The starting design is a 66-residue minibinder set against a cupredoxin domain-containing protein from an Alphaproteobacteria bacterium. Every structure and change in binding described here is computed, not measured.

Target: MSKKFAVVLVGMMSVLAVHAQADDMQQIPLHIKDHAFVPAEVKVPADKKFKLVITNDDDNAAEFESSELNREKVVAGHGEITVFIGPLSAGTYGFYDDFHRDTTGKLVAQP

Starting design: SERERERIAPKIARSIVRYLRAGRGRRDDDDDVPNFTDRDVRRLVREPDPLVYRFLRRFGVRLRLQ

The two are predicted to dock like this:
Amino acid sequence: MSKKFAVVLVGMMSVLAVHAQADDMQQIPLHIKDHAFVPAEVKVPADKKFKLVITNDDDNAAEFESSELNREKVVAGHGEITVFIGPLSAGTYGFYDDFHRDTTGKLVAQP
Amino acid sequence: SERERERIAPKIARSIVRYLRAGRGRRDDDDDVPNFTDRDVRRLVREPDPLVYRFLRRFGVRLRLQ
């Protein structure tokens, strides 16, 4: 009886420890809604790595695509992905939805 | 349109293949490996047209869907 109890406690502690790892990188949200990026102009830190957290609020799949960022990532309808980006020099970097090519946006990298 | 679906479906299928071949324990970096979940795959294959599933079979992948 006591052995089962101890195993459960160890399992709980291990799960908590996993959440403490290496997540200090800035997370920047980006939504796809009604065939539009929201916001269409995204402020990001220059010269640092960051995470772009893309949530697709539409029913259909989308594709975050940018040759300037060297990224091509499919997002399922109602799905969410995390895209690691940077470090970027200060400037603007275009992206679009390759599954709906009129849908465009840009990252603005600022010091 | 049907022309756009024919262009898009193989891209989706290739992304699913990359996810499955990398395995769930592979690296989560930003290269060619999509950071999907199994739920994402189910959603991508359930689109109204079965073209994604047909390309998956052509690429040697059989999925058991619910």
């Amino acid at each position: 009886m006591s052995k089962k109890f101890a195993v459960v406690l160890v399992g709980m502690m291990s799960v908590l420890a996993v959440h403490a790892q290496a997540d200090d990188m800035q997370q920047i949200p980006l939504h796809i809604k009604d065939h539009a990026f929201v916001p269409a102009e995204v402020k990001v830190p220059a010269d640092k790595k960051f995470k772009l957290v893309i949530t697709n609020d539409d029913d259909n799949a989308a594709e975050f695509e940018s040759s300037e960022l060297n990224r091509e990532k499919v997002v399922a309808g109602h799905g969410e992905i995390t895209v690691f980006i940077g470090p970027l020099s200060a400037g603007t970097y275009g992206f679009y939805d390759d599954f709906h090519r009129d849908t465009t946006g840009k990252l603005v990298a600022q010091p | 349109s049907e022309r756009e679906r024919e262009r898009i479906a193989p891209k989706i299928a290739r992304s699913i293949v990359r996810y499955l071949r990398a395995g769930r324990g592979r690296r989560d970096d930003d290269d060619d490996v999509p950071n999907f979940t199994d739920r994402d795959v189910r959603r991508l294959v359930r689109e109204p047209d079965p073209l994604v599933y047909r390309f998956l079979r052509r690429f040697g992948v059989r999925l058991r869907l619910q």

The binder's first helix rests I8 and I12 on target F99, while its K11 forms salt bridges with the target's acidic E63, E65, E72 and D98. Binder R7 also pairs with target D98. The following loop runs along the target's strands, hydrogen bonding to K73 and T82, and the second helix lies against target A76 and H78.

Each mutant is made from, and compared with, the best design so far, called the reference.

## Mutant 1

S15F+P34D+R46N+R64D leaves computed binding about the same, so the starting design remains the reference. The larger F15 reaches target K73 as well as V74, but binder F36 loses its packing against that valine. Gains and losses may cancel.

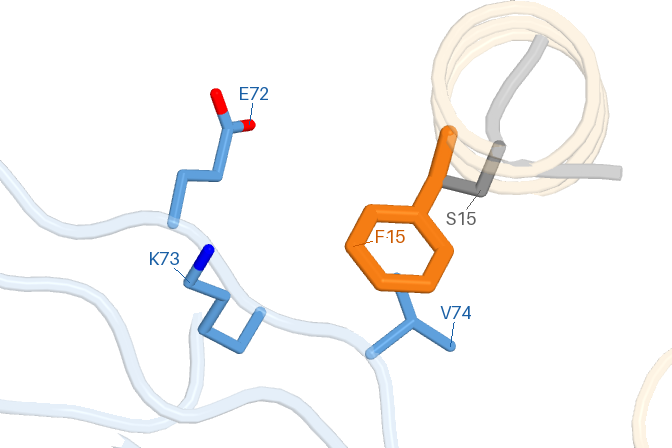
S15F beside target E72, K73 and V74, with the old side chain gray, the new one orange and target residues blue. Each close-up shows one of several predicted models, with close polar atoms joined by dashes; the text follows the consensus of the predictions, so the two can differ.

## Mutant 2

I8T+D30E+N35Y+F36Q is predicted to bind more weakly. No reliable pose emerges, but the old contacts suggest a reason: I8 and F36 cover target F99 and V74, and polar replacements probably suit those nonpolar surfaces less well.

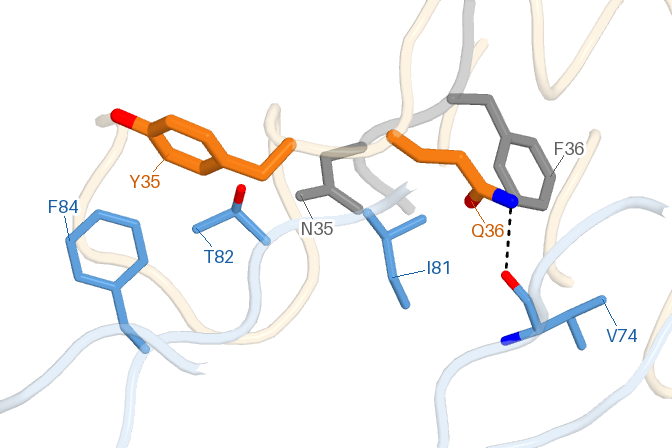
N35Y+F36Q near target V74, I81, T82 and F84.

## Mutant 3

With K11H+S15N+D31A+E47Q, computed binding drops sharply, and the binder's placement becomes uncertain. Histidine is shorter than lysine and mostly uncharged, so it probably cannot replace K11 in the target's acidic cluster.

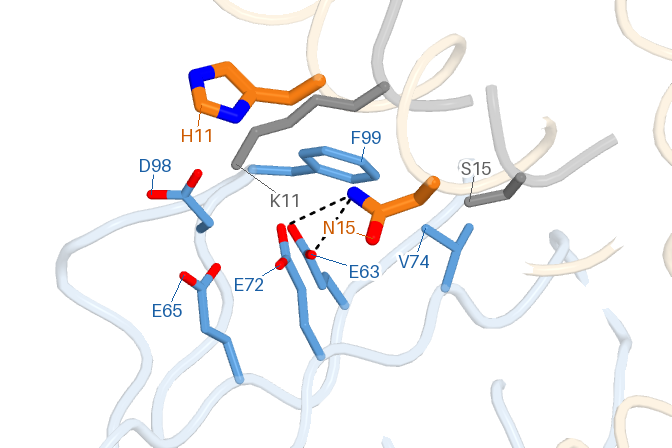
K11H+S15N with target E63, E65, E72, V74, D98 and F99.

## Mutant 4

R7I+L44F+E47K is predicted to bind much more weakly, with no dependable pose. Isoleucine cannot keep R7's salt bridge to target D98, and phenylalanine may crowd the spot where L44 meets target A76.

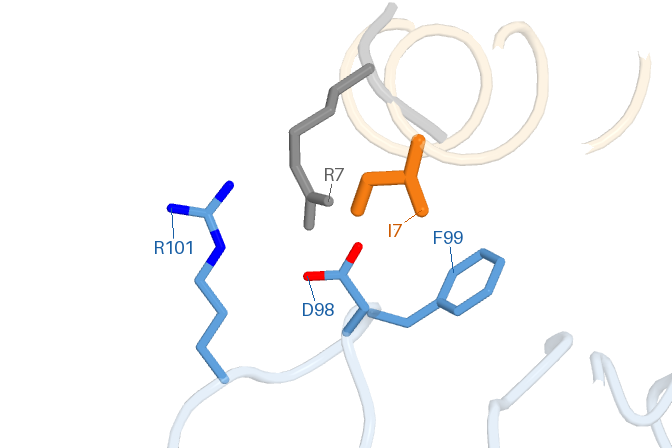
R7I beside target D98, F99 and R101.

## Mutant 5

For K11R+I12Y+D30V, computed binding falls a long way. Binder K11 and I12 both lie against target F99, and larger side chains may not fit there. Without a trustworthy pose, that remains a guess.

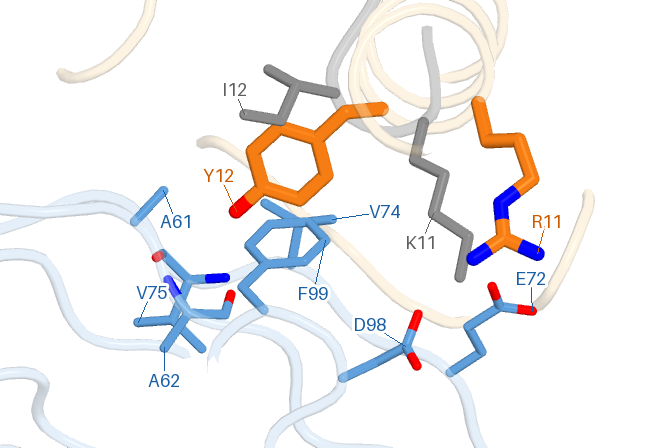
K11R+I12Y laid onto the reference pose, with target A61, A62, E72, V74, V75, D98 and F99.

## Mutant 6

G25D+N35D+F36W+Y53R is predicted to bind more tightly and becomes the reference. In the loop, D35 keeps asparagine's contacts with target I81 and T82 and adds a salt bridge to target K73. W36 still covers target V74 and now hydrogen bonds to its backbone, as tryptophan's ring NH allows. Binder positions 25 and 53 make no lasting contact, so D35 and W36 are the likelier contributors.

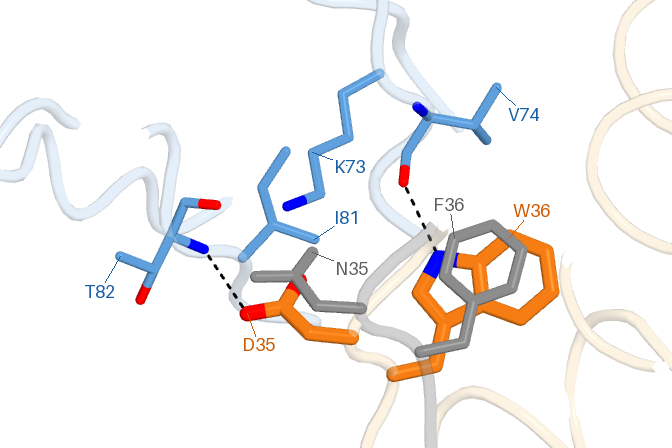
N35D+F36W beside target K73, V74, I81 and T82.

## Mutant 7

R18N+V33Q+W36E sends computed binding steeply down and leaves the pose unresolved. A plausible cause is replacing the tryptophan on target V74 with a charged side chain that cannot donate a hydrogen bond.

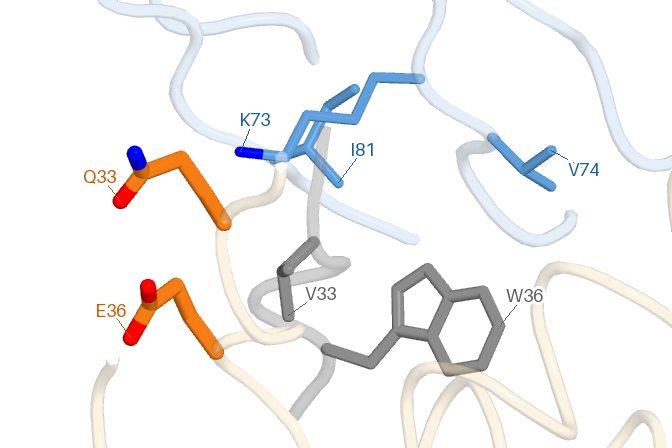
V33Q+W36E laid onto the reference pose, with target K73, V74 and I81.

## Mutant 8

I8K+A22N+V33F+P34D is predicted to bind far more weakly, and no clear pose is found. Lysine puts a charge where I8 makes nonpolar contact with target F99, though the loop substitutions could also matter.

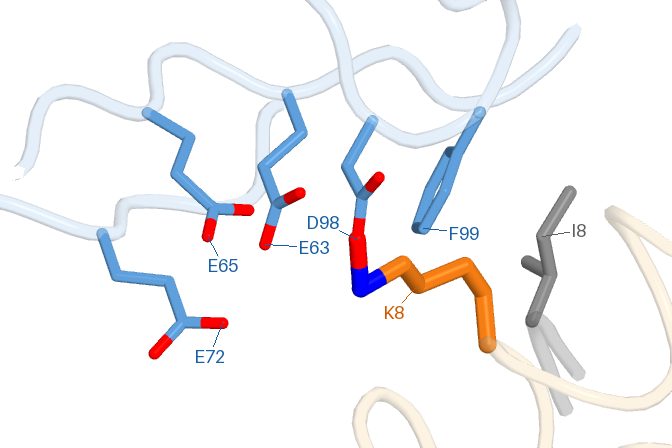
I8K near target E63, E65, E72, D98 and F99.

## Mutant 9

With R7I+R18E+D32N, computed binding goes down. N32 gains a hydrogen bond to the backbone of target E72, but I7 only grazes target D98, which arginine holds by a salt bridge and a hydrogen bond. Binder D35 also loses its salt bridge to target K73. The losses appear to outweigh the gain.

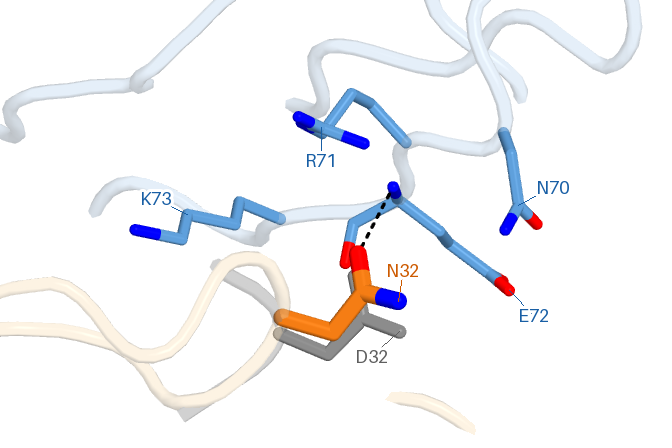
D32N alongside target N70, R71, E72 and K73.

## Mutant 10

V33F+P34F+P48F is predicted to bind much more tightly and is carried forward as the reference. Where V33 only brushes target K73, F33 hydrogen bonds to it through the backbone and sets its ring against target F84. F34 and F48 make only glancing contact, so F33 looks the likeliest contributor, though it is never tested alone. Nearby, binder D35 trades its salt bridge with target K73 for further hydrogen bonding to target T82.

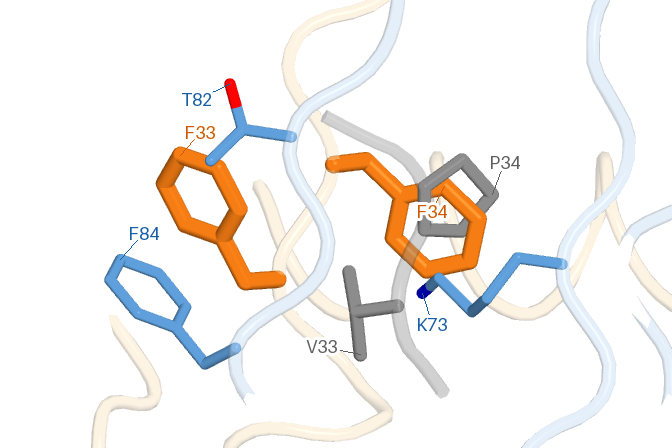
V33F+P34F with target K73, T82 and F84, the old binder laid onto the new pose.

## Mutant 11

I8K+K11R+S15L+F33D brings computed binding down sharply. The pose shifts: K8 pairs with target E63 and D98, while R11 keeps target E63 and E72 but loses E65, D98 and F99. D33 still meets target F84, though an acid is probably a poor partner for that ring.

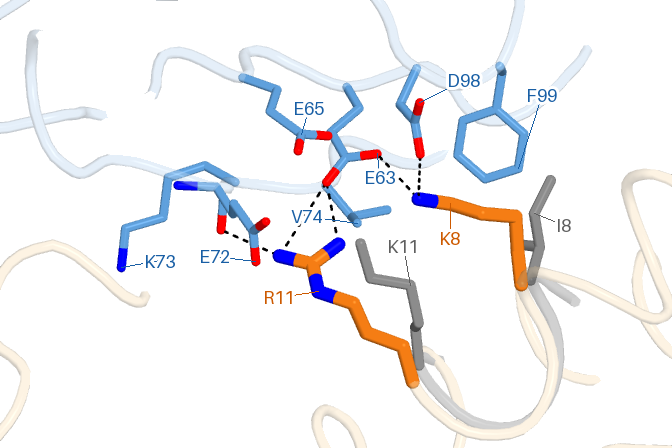
I8K+K11R with target E63, E65, E72, K73, V74, D98 and F99, the old binder laid onto the new pose.

## Mutant 12

K11L+R43K+E47D is predicted to bind far more weakly, with no settled pose. Leucine removes the charge facing the target's acidic cluster. In the reference, R43 hydrogen bonds to the backbone of target D59 and G77, and E47 to target N60 and A61. Shorter side chains may not reach.

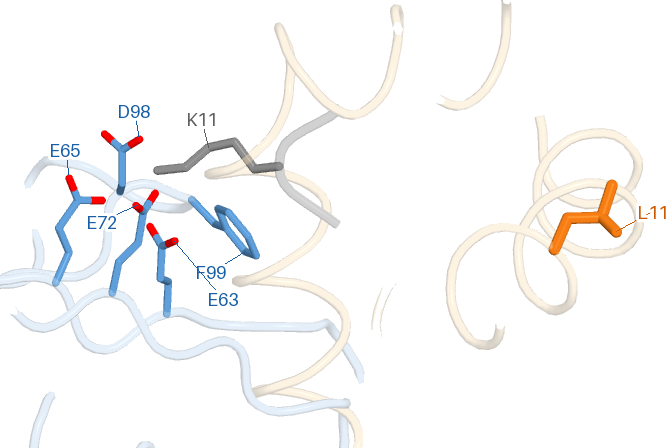
K11L laid onto the reference pose, with target E63, E65, E72, D98 and F99.

## Mutant 13

For K11R+R18Q+R43K, computed binding plunges and the binder cannot be placed reliably. Positions 11 and 43 both stay positive, which suggests that shape and hydrogen bonding geometry matter as well as charge.

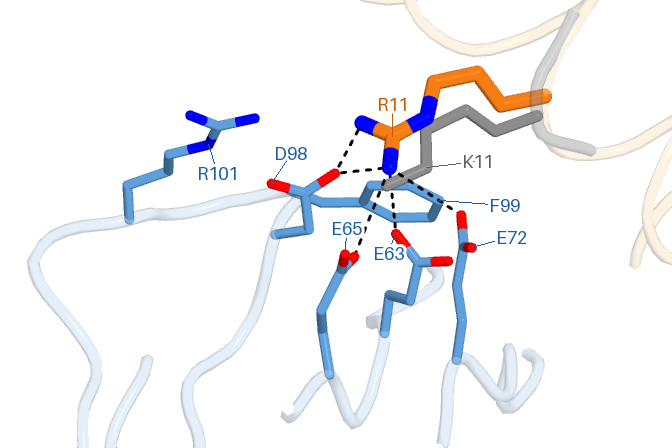
K11R among target E63, E65, E72, D98, F99 and R101.

## Mutant 14

I12M+F34Y+F48L lowers computed binding. Y34 gains packing against target K73 and V74 and a hydrogen bond to the latter's backbone. However, M12 gives up isoleucine's close fit against target V74 and F99, which may cost more than the loop gains.

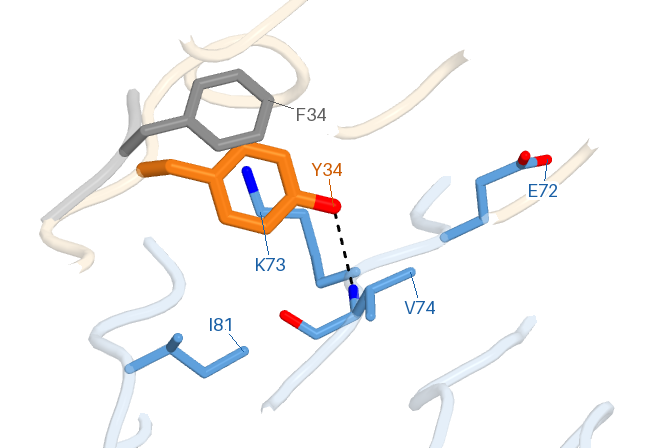
F34Y beside target E72, K73, V74 and I81.

## Mutant 15

R18W+D35F+F48I is predicted to bind much more weakly. F35 loses aspartate's hydrogen bonds to target T82 and only skims that strand. Binder D31 and F33 also lose their backbone bonds to target K73, which bonds to binder D32 instead. D35 may therefore help keep the loop aligned.

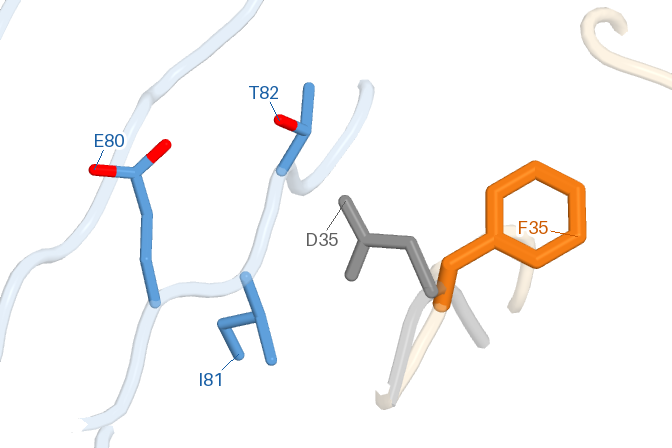
D35F next to target E80, I81 and T82.

## Mutant 16

With D31H+D35L+D40N, computed binding goes far down, and no convincing pose remains. Each substitution removes an aspartate that touches the target, and leucine at 35 offers no side-chain hydrogen bond to target T82. Their separate effects cannot be told apart.

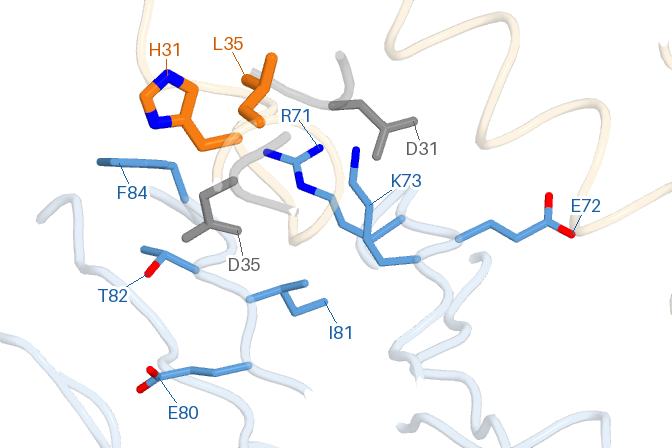
D31H+D35L with target R71, E72, K73, E80, I81, T82 and F84.

## Mutant 17

F33M+D40G+R43W+E47R causes a large fall in computed binding and leaves the pose in doubt. The ring facing target F84 is gone, the second helix's hydrogen bonding side chains are replaced, and glycine may loosen that helix.

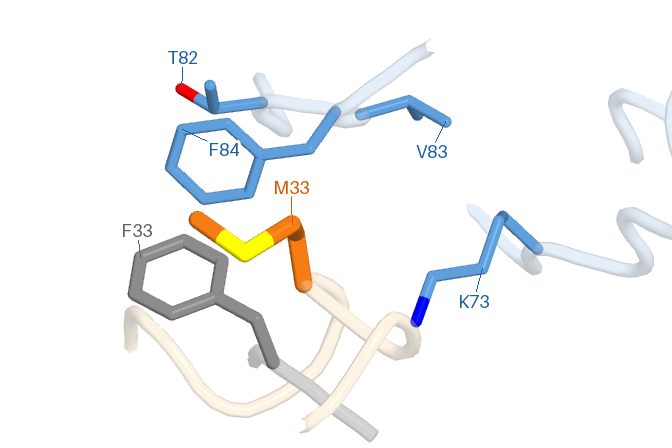
F33M laid onto the reference pose, with target K73, T82, V83 and F84.

## Mutant 18

R7Q+I12K+F33Q+D40W is predicted to bind far more weakly. There is no firm pose to inspect, but charged or polar groups replace the nonpolar ones against target V74, F99 and F84, and Q7 cannot form a salt bridge with target D98.

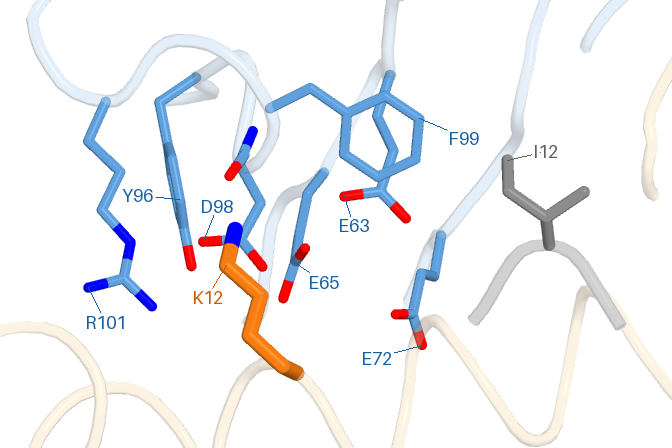
I12K laid onto the reference pose, with target E63, E65, E72, Y96, D98, F99 and R101.

## Mutant 19

D30Q+F34M+E47R takes computed binding down. Q30 stays against target F84 but loses aspartate's salt bridge to target K49. R47 keeps a hydrogen bond to target N60 while giving up glutamate's packing there and its contacts with target A61. Either loss could contribute.

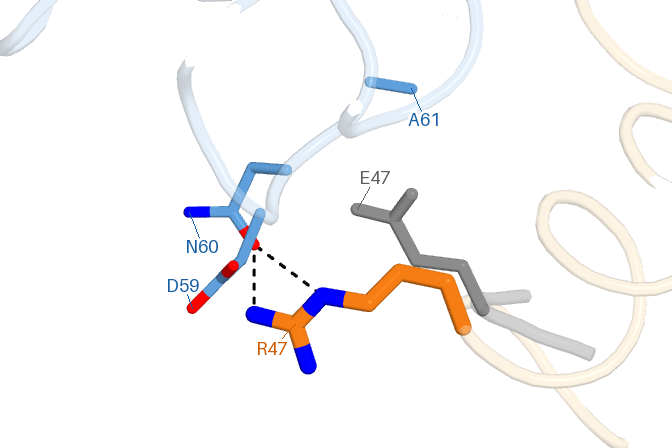
E47R beside target D59, N60 and A61.

## What the target wants

The best design is mutant 10, predicted to bind much more tightly than the start. Altogether it carries G25D+V33F+P34F+N35D+F36W+P48F+Y53R.

Final design: SERERERIAPKIARSIVRYLRAGRDRRDDDDDFFDWTDRDVRRLVREFDPLVRRFLRRFGVRLRLQ

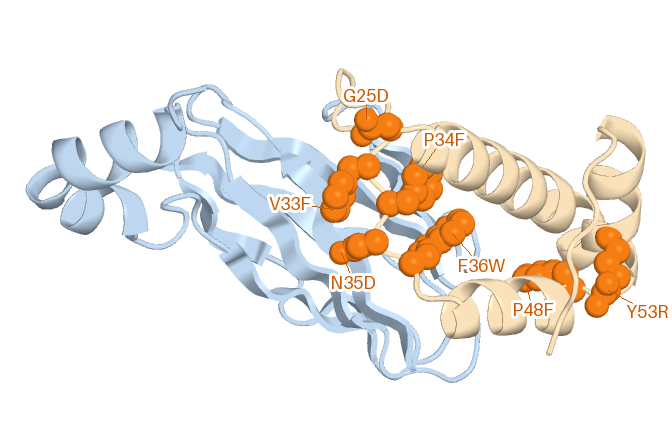
The whole final complex, with the target pale blue, the binder pale orange and side chains that differ from the start as orange spheres.

Because substitutions always come in groups, the preferences at single positions are inferences. On the first helix, the predictions favor lysine at 11 in the target's acidic cluster, arginine at 7 beside target D98, and isoleucines at 8 and 12 against target F99. On the second, they favor keeping D40 and L44 against target A76, with the long polar side chains of R43 and E47 hydrogen bonding to the target's loops.

The predicted gains appear to come from the binder's loop. The favored combination is an aromatic ring at 33 against target F84, a small hydrogen bonding side chain such as aspartate at 35 by target T82, and tryptophan at 36 over target V74, with the loop's backbone bonded to target K73.

The predictions argue against polar or charged residues at binder positions 8, 12, 33 and 36, hydrophobic ones at 35, and replacing K11, even with arginine. V33F appears in both a large predicted loss and a large predicted gain, so a promising substitution depends on what accompanies it. What the predictions favor is adding aromatic packing along the loop while keeping the first helix's charged and nonpolar contacts intact.